# Side-chain choices in a minibinder against a bacterial antidote protein

The target is a bacterial addiction module antidote protein, the antitoxin half of a toxin–antitoxin pair. The site lies in the N-terminal part of the chain, where helices and loops present a mixture of aromatic, aliphatic and acidic side chains.

Target sequence: MTKLAKFDAAEYLDSEEVIAEYLNAALEDEDPSVFLTAVGDVAKARGMTDLAKDAGLGRESLYKALKSGAKPRYDTVLRVIRALGVDLQTVPLKKSISIHQDRGDQQAEVVRDTGK

The binder has 75 residues and meets this site with two helices.

Starting sequence: SREELIETLKEMIKKYERLLDKFGVLQRRKVAELRAAGGGAQEAIEEVIRKTDATMARIAEDLKQLRELLAEAQQ

The predicted pose of the binder on its target:
Amino acid sequence: MTKLAKFDAAEYLDSEEVIAEYLNAALEDEDPSVFLTAVGDVAKARGMTDLAKDAGLGRESLYKALKSGAKPRYDTVLRVIRALGVDLQTVPLKKSISIHQDRGDQQAEVVRDTGK
Amino acid sequence: SREELIETLKEMIKKYERLLDKFGVLQRRKVAELRAAGGGAQEAIEEVIRKTDATMARIAEDLKQLRELLAEAQQ
């Protein structure tokens, strides 16, 4: 497929700033599978073998973690994200703040990372 | 083979369409963030917006070329 070699999707996702914002946009969706799909898209564009190596995972483990419908462990997701050059942080939910001001739980799961 | 080429092109087109869609989401997020930004954060946000615009234009051109190749292969 020499004619198609010039089409390299990884070229577009090699800026850590762009990858971070791409994933942040996916995190805004209430469906956590949207974020995992976005991670998978970035991973496939960058190269699954190299990413698995950088994340300290077996290649088969990475493929299994990122396939459609997967429920990967949080530590697996974090390893992949950090190998992509980004990290996660939490912020307060606006709904929780606007509903009551006497402060309850400030733990925001805005990252859509629900431990299973 | 020709059939393998067609299938490869279809898969590549779907991949690039997905990338373009996700960059579009990024763009809208950054524009909204720019409206809320103040001070020094505006420059960094504007830089991301410019890079995202350029990237989306390149993806769109790649998509156009891939679609042309698919049409040619299907003839």

All structures and binding outcomes described here come from computation, not from measurement. Each step applies one or more mutations to the running best, initially the starting design, and is compared with it.

## Around target F7 and Y12, and along helix 1

Step 1 applies I59→V/D62→I/L69→F to binder helix 2, and predicted affinity is lower. In the starting design, I59 rests against target Y12, D62 hydrogen-bonds to that tyrosine and touches target F7, and L69 meets target K3 and F7. The variant cannot be placed reliably. Isoleucine cannot supply the hydrogen bond, but any of the three mutations could be responsible.

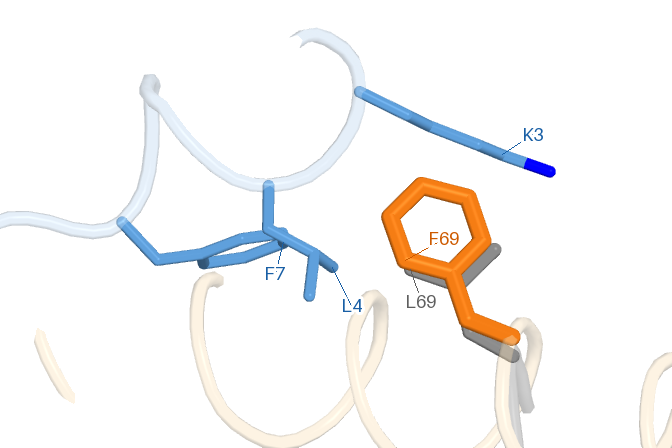
L69→F near target K3, L4 and F7, with the variant overlaid on the earlier pose, the old side chain in gray, the new one in orange and target residues in blue. Here and below, any dashes link polar atoms that lie close in one sampled model; the description keeps to bonds found in a majority of the models.

Step 2, F23→Y on helix 1, leaves predicted affinity about the same. The phenylalanine lies against target Y12 and V18, while the tyrosine keeps V18 and hydrogen-bonds to the Y12 backbone. Binder L26 gains contacts, but binder K22, V25 and R29 lose some, so the effects may cancel. The mutation is not retained.

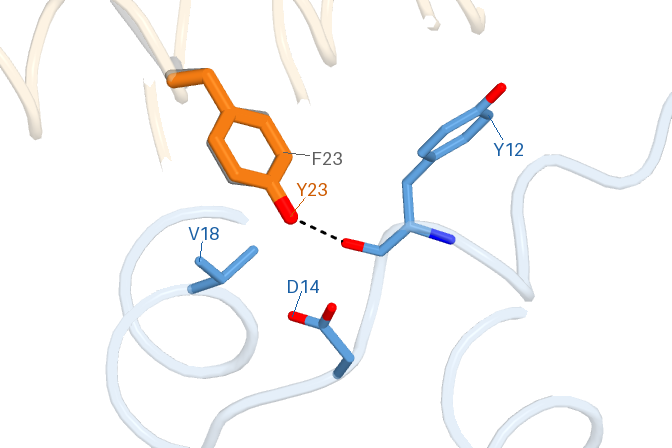
F23→Y with target Y12, D14 and V18, the old binder overlaid on the new pose.

Step 3, L66→D on helix 2, is predicted to impair binding. The leucine lies against the ring of target F7. No dependable pose emerges for the variant, but a likely explanation is that a carboxylate is costly to remove from water and offers little to a nonpolar ring.

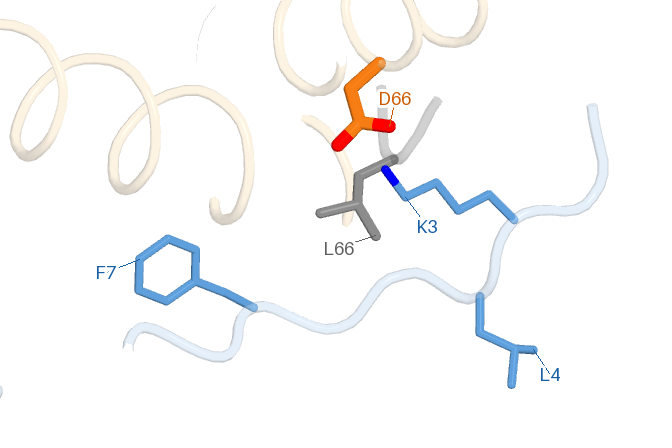
L66→D beside target K3, L4 and F7.

In step 4, I59→H on the same helix underperforms in silico. The isoleucine offers a hydrocarbon surface to target Y12. Histidine is flatter and more polar, and probably fits less well, although its placement is too uncertain to confirm this.

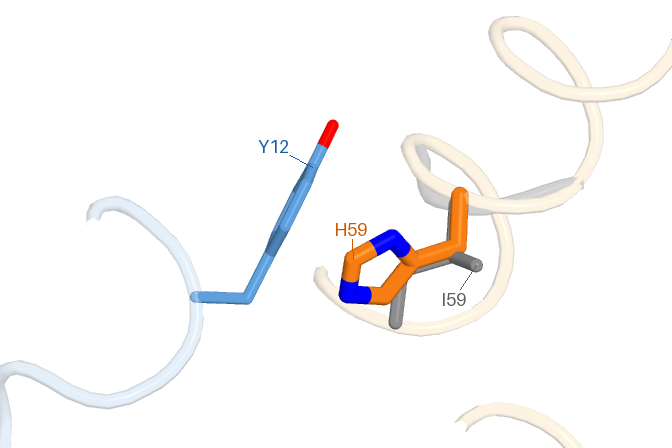
I59→H beside target Y12, with the variant overlaid on the earlier pose.

Step 5 combines R18→Y/K30→L/T55→V and is inferior by the score. On helix 1, R18 and K30 form salt bridges with target D41 and E21 respectively; on helix 2, T55 touches target Y12. Neutral replacements cannot preserve those bridges, but without a trustworthy pose or separate tests the cause remains open.

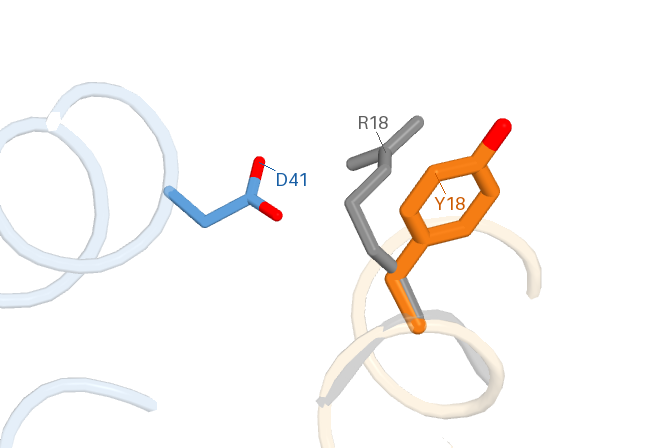
R18→Y beside target D41, with the variant overlaid on the earlier pose.

With K30→A/R58→K/D62→E in step 6, the modelled interface deteriorates. Alanine removes the charge that pairs with target E21. The two helix 2 mutations preserve charge but alter geometry, where R58 pairs with target E11 and D62 hydrogen-bonds to target Y12. Such bonds depend on reach and angle, though the variant's uncertain pose leaves this explanation untested. The starting design remains the running best.

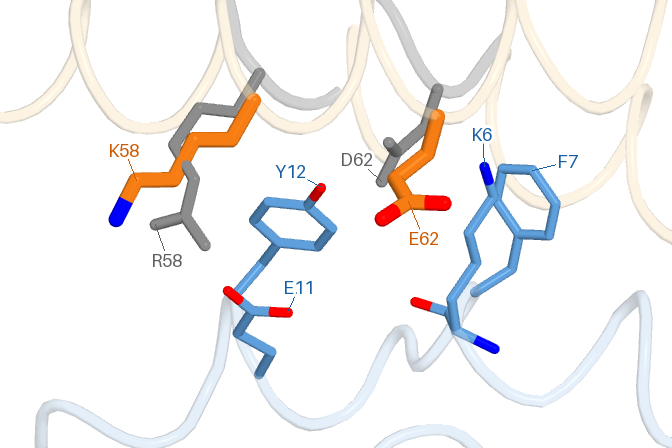
D62→E and R58→K near target K6, F7, E11 and Y12, with the variant overlaid on the earlier pose.

## Helix 1 between target A9 and D41

Step 7 makes K15→L on helix 1, and predicted affinity is far higher. The lysine touches target A9; the leucine keeps that contact and also lies against target D41. Binder K22 gains target A25 and A26, while a few contacts elsewhere lapse. Position 15 plausibly favors a nonpolar side chain that can be buried without the cost of desolvating a charge. This variant becomes the running best.

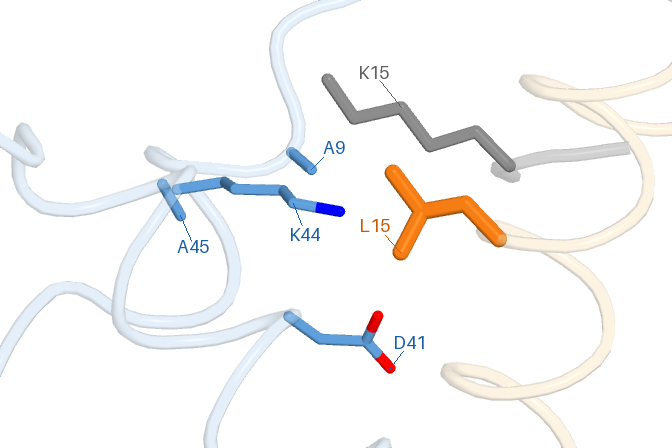
K15→L among target A9, D41, K44 and A45.

Step 8, E11→I on binder helix 1, is about level by the score. The glutamate has no stable partner, whereas isoleucine reaches target S33, V34 and T37. The pose shifts, creating a salt bridge from binder K14 to target D29 and breaking the one from binder R18 to target D41. Gains and losses appear to balance, and the running best is unchanged.

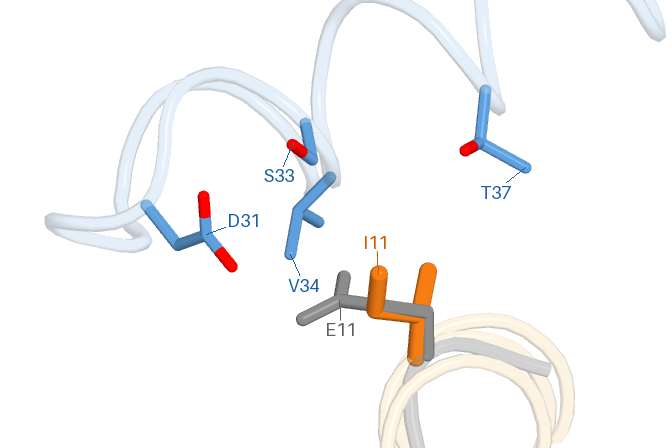
E11→I with target D31, S33, V34 and T37, the old binder overlaid on the new pose.

Step 9, Y16→I/R28→K on helix 1, is predicted to impair binding severely. Binder Y16 hydrogen-bonds to the backbone of target D8 and A9 and nestles against A9 and Y12. Isoleucine has neither the hydroxyl nor the reach, and only grazes Y12. Binder K28 also fails to keep the arginine's salt bridge to target E28, so both mutations remove something.

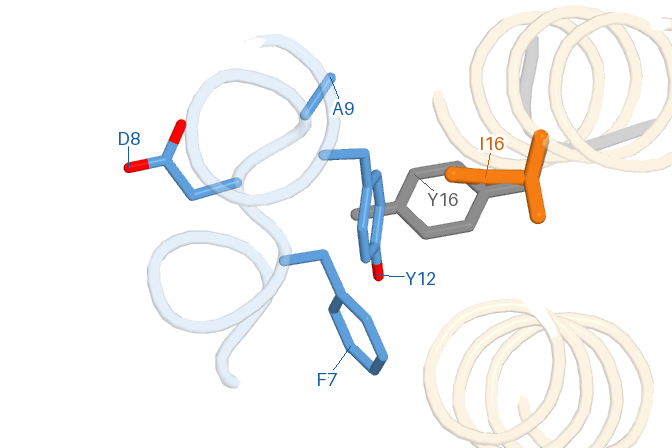
Y16→I near target F7, D8, A9 and Y12.

In step 10, Y16→I/V25→H underperforms in silico by a wide margin. Binder I16 touches target Y12 but again makes no backbone hydrogen bonds. Further along helix 1, histidine gives up the valine's contacts with target A25 and E28, and binder K30 loses its bridge to target E21. The loss of Y16 is the natural suspect in both steps, although neither isolates it.

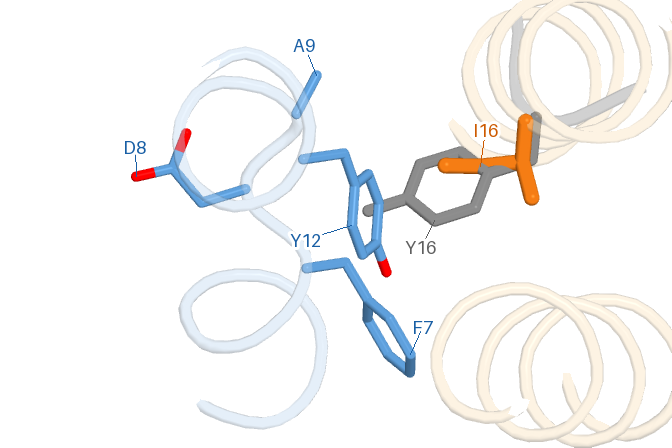
Y16→I in this variant, with target F7, D8, A9 and Y12.

## Helix 1 opposite target V18 and Y22

Step 11 introduces R18→I/F23→Y, and the modelled interface improves. In a shifted pose, position 18 leaves target T37 and D41 for Y22 and A25, whose ring and methyl group suit isoleucine. Binder Y23 keeps the phenylalanine's contacts with target Y12 and V18 and adds hydrogen bonds to the Y12 backbone and to target D14. F23→Y alone is neutral in step 2, but on a different background, so the credit cannot be divided. Both mutations join L15 in the running best.

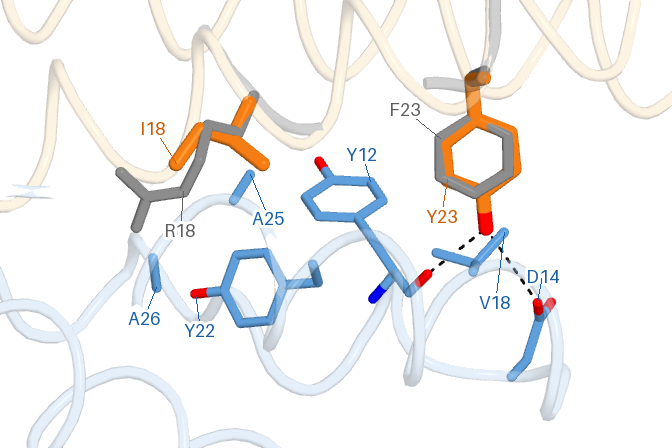
F23→Y and R18→I with target Y12, D14, V18, Y22 and A25, the old binder overlaid on the new pose.

For step 12, I18→M/L19→I, predicted affinity is much lower. Methionine keeps target Y22 but loses A25. Binder L19 spans target A9, Y12 and Y22, whereas isoleucine touches target L13 and Y22. Binder E11 also loses its hold on target S33 and V34. Both replacements are hydrophobic, which suggests that shape matters here as well as polarity.

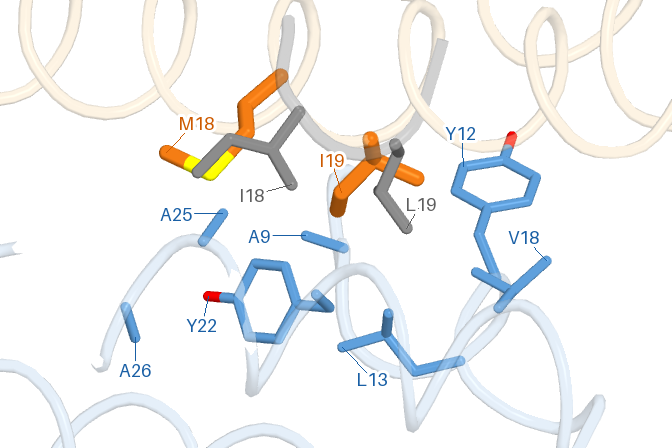
L19→I and I18→M among target A9, Y12, L13, Y22 and A25.

Step 13 tests I18→N alone and is inferior by the score. Asparagine exchanges nonpolar contact with target Y22 and A25 for hydrogen bonds to Y22 and D41, and binder E11 again parts from target S33 and V34. The new bonds largely replace bonds to water, and probably do not repay the lost packing. The running best keeps I18.

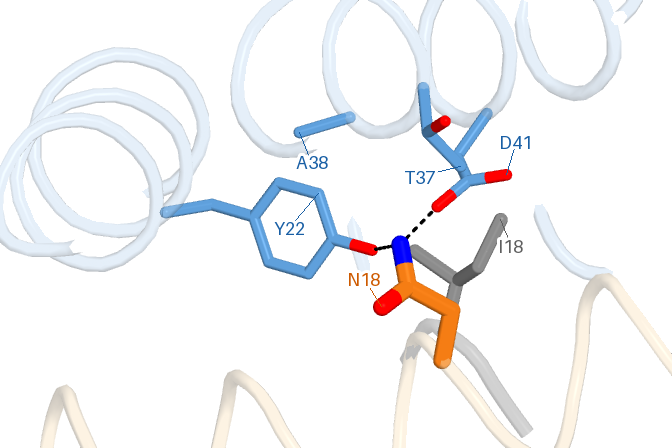
I18→N with target Y22, T37, A38 and D41, the old binder overlaid on the new pose.

## The target's N-terminus and the surface around V34

Step 14, L5→S near the beginning of helix 1, makes little difference to predicted binding. Leucine touches target L4, while serine has no persistent contact. This peripheral interaction seems to contribute little, and the running best stays as it is.

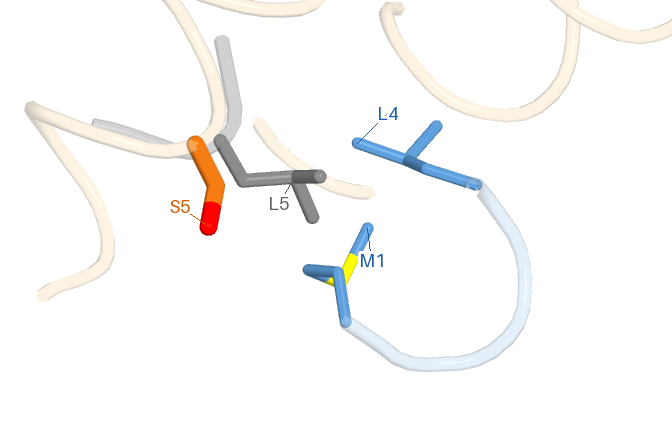
L5→S beside target M1 and L4.

Step 15, E11→I/R58→G/Q65→Y, outperforms the running best in silico. Binder E11 hydrogen-bonds to target S33 and T37 but sits near the like charge of target D31. Isoleucine sheds both the bonds and the repulsion while still covering target V34 and T37. On helix 2, glycine gives up the salt bridge to target E11 and most contact with target Y12. Tyrosine at 65 stays against target F7 without the glutamine's hydrogen bond to target K6.

Relief of repulsion may contribute, but E11→I is neutral on the background of step 8, and no mutation is isolated here. All three are carried forward.

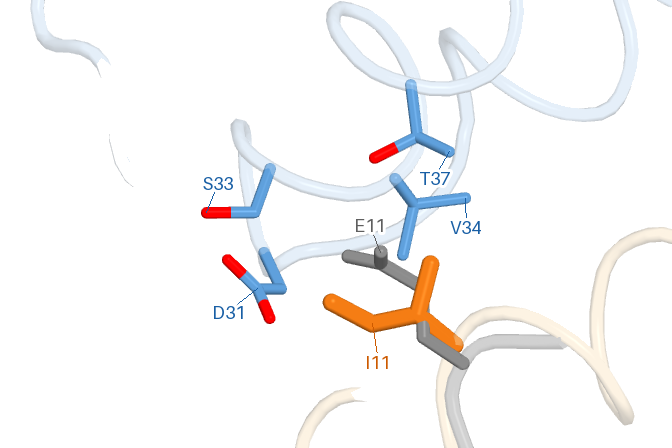
E11→I among target D31, S33, V34 and T37.

Step 16 makes the reversion L15→K, which is predicted to impair binding. The leucine now sits among target Y22, V34, T37 and A38. Lysine loses V34 but gains a hydrogen bond to T37 and a salt bridge to target D41, while binder K22 loses its bridge to target E21. The new polar bonds apparently do not compensate for placing a charge on this largely nonpolar surface, in agreement with step 7.

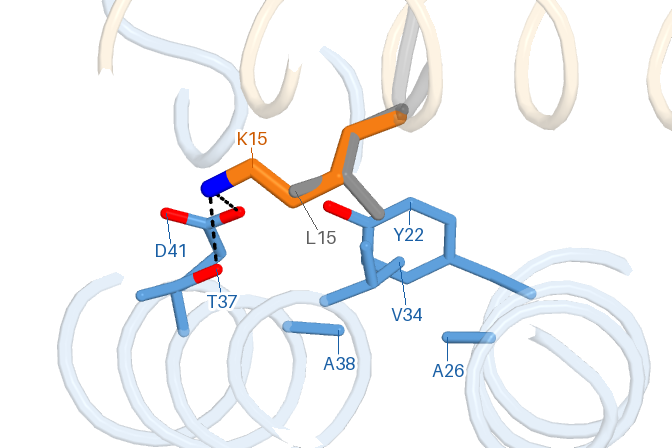
L15→K with target Y22, V34, T37, A38 and D41.

With L15→F/E72→F in step 17, the modelled interface deteriorates sharply. Binder F15 retains target Y22, V34 and A38 but loses T37. Binder I11 separates from target V34 and T37, and binder K14 no longer rests against target D29. Position 72 on helix 2 has no stable target contact in either form. A bulky ring at 15 may push its neighbors away, although an effect of E72→F cannot be excluded.

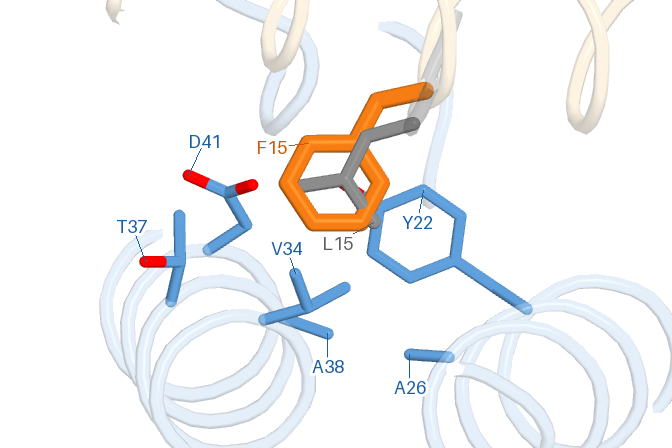
L15→F with target Y22, V34, T37, A38 and D41.

## The interface as a whole

The best design overall is that of step 15, with far higher predicted affinity than the start and a confidently modelled interface. It carries E11→I/K15→L/R18→I/F23→Y/R58→G/Q65→Y.

Final sequence: SREELIETLKIMIKLYEILLDKYGVLQRRKVAELRAAGGGAQEAIEEVIRKTDATMAGIAEDLKYLRELLAEAQQ

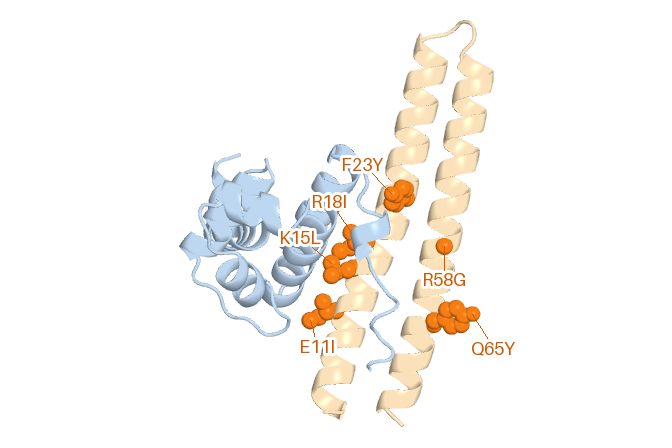
The final complex, with the target in pale blue, the binder in pale orange and side chains that differ from the start as orange spheres.

The predictions favor an aliphatic face on binder helix 1. Leucine at 15, against target Y22, V34, T37 and A38, has the clearest support, followed by isoleucine at 18 against target Y22 and A25. Leucine at 19 and isoleucine at 11 extend that face, though their support comes from combined mutations. Tyrosines at binder 16 and 23 join ring contacts with hydrogen bonds to the target backbone, and Y16 appears especially worth preserving. On helix 2, the favored arrangement keeps hydrophobic I59 and L66 against target Y12 and F7, with D62 hydrogen-bonding to Y12. Binder K14, K22 and R29 complement the acidic target residues D29 and E21.

The predictions disfavor lysine at binder 15, asparagine at 18, histidine at 59 and aspartate at 66. Less directly, they argue against a large ring at 15, isoleucine at 16 and reshaping of the pair at 18 and 19. At the center of this site, they prefer a well-fitting nonpolar side chain to a polar one, even when the polar one gains a hydrogen bond or salt bridge.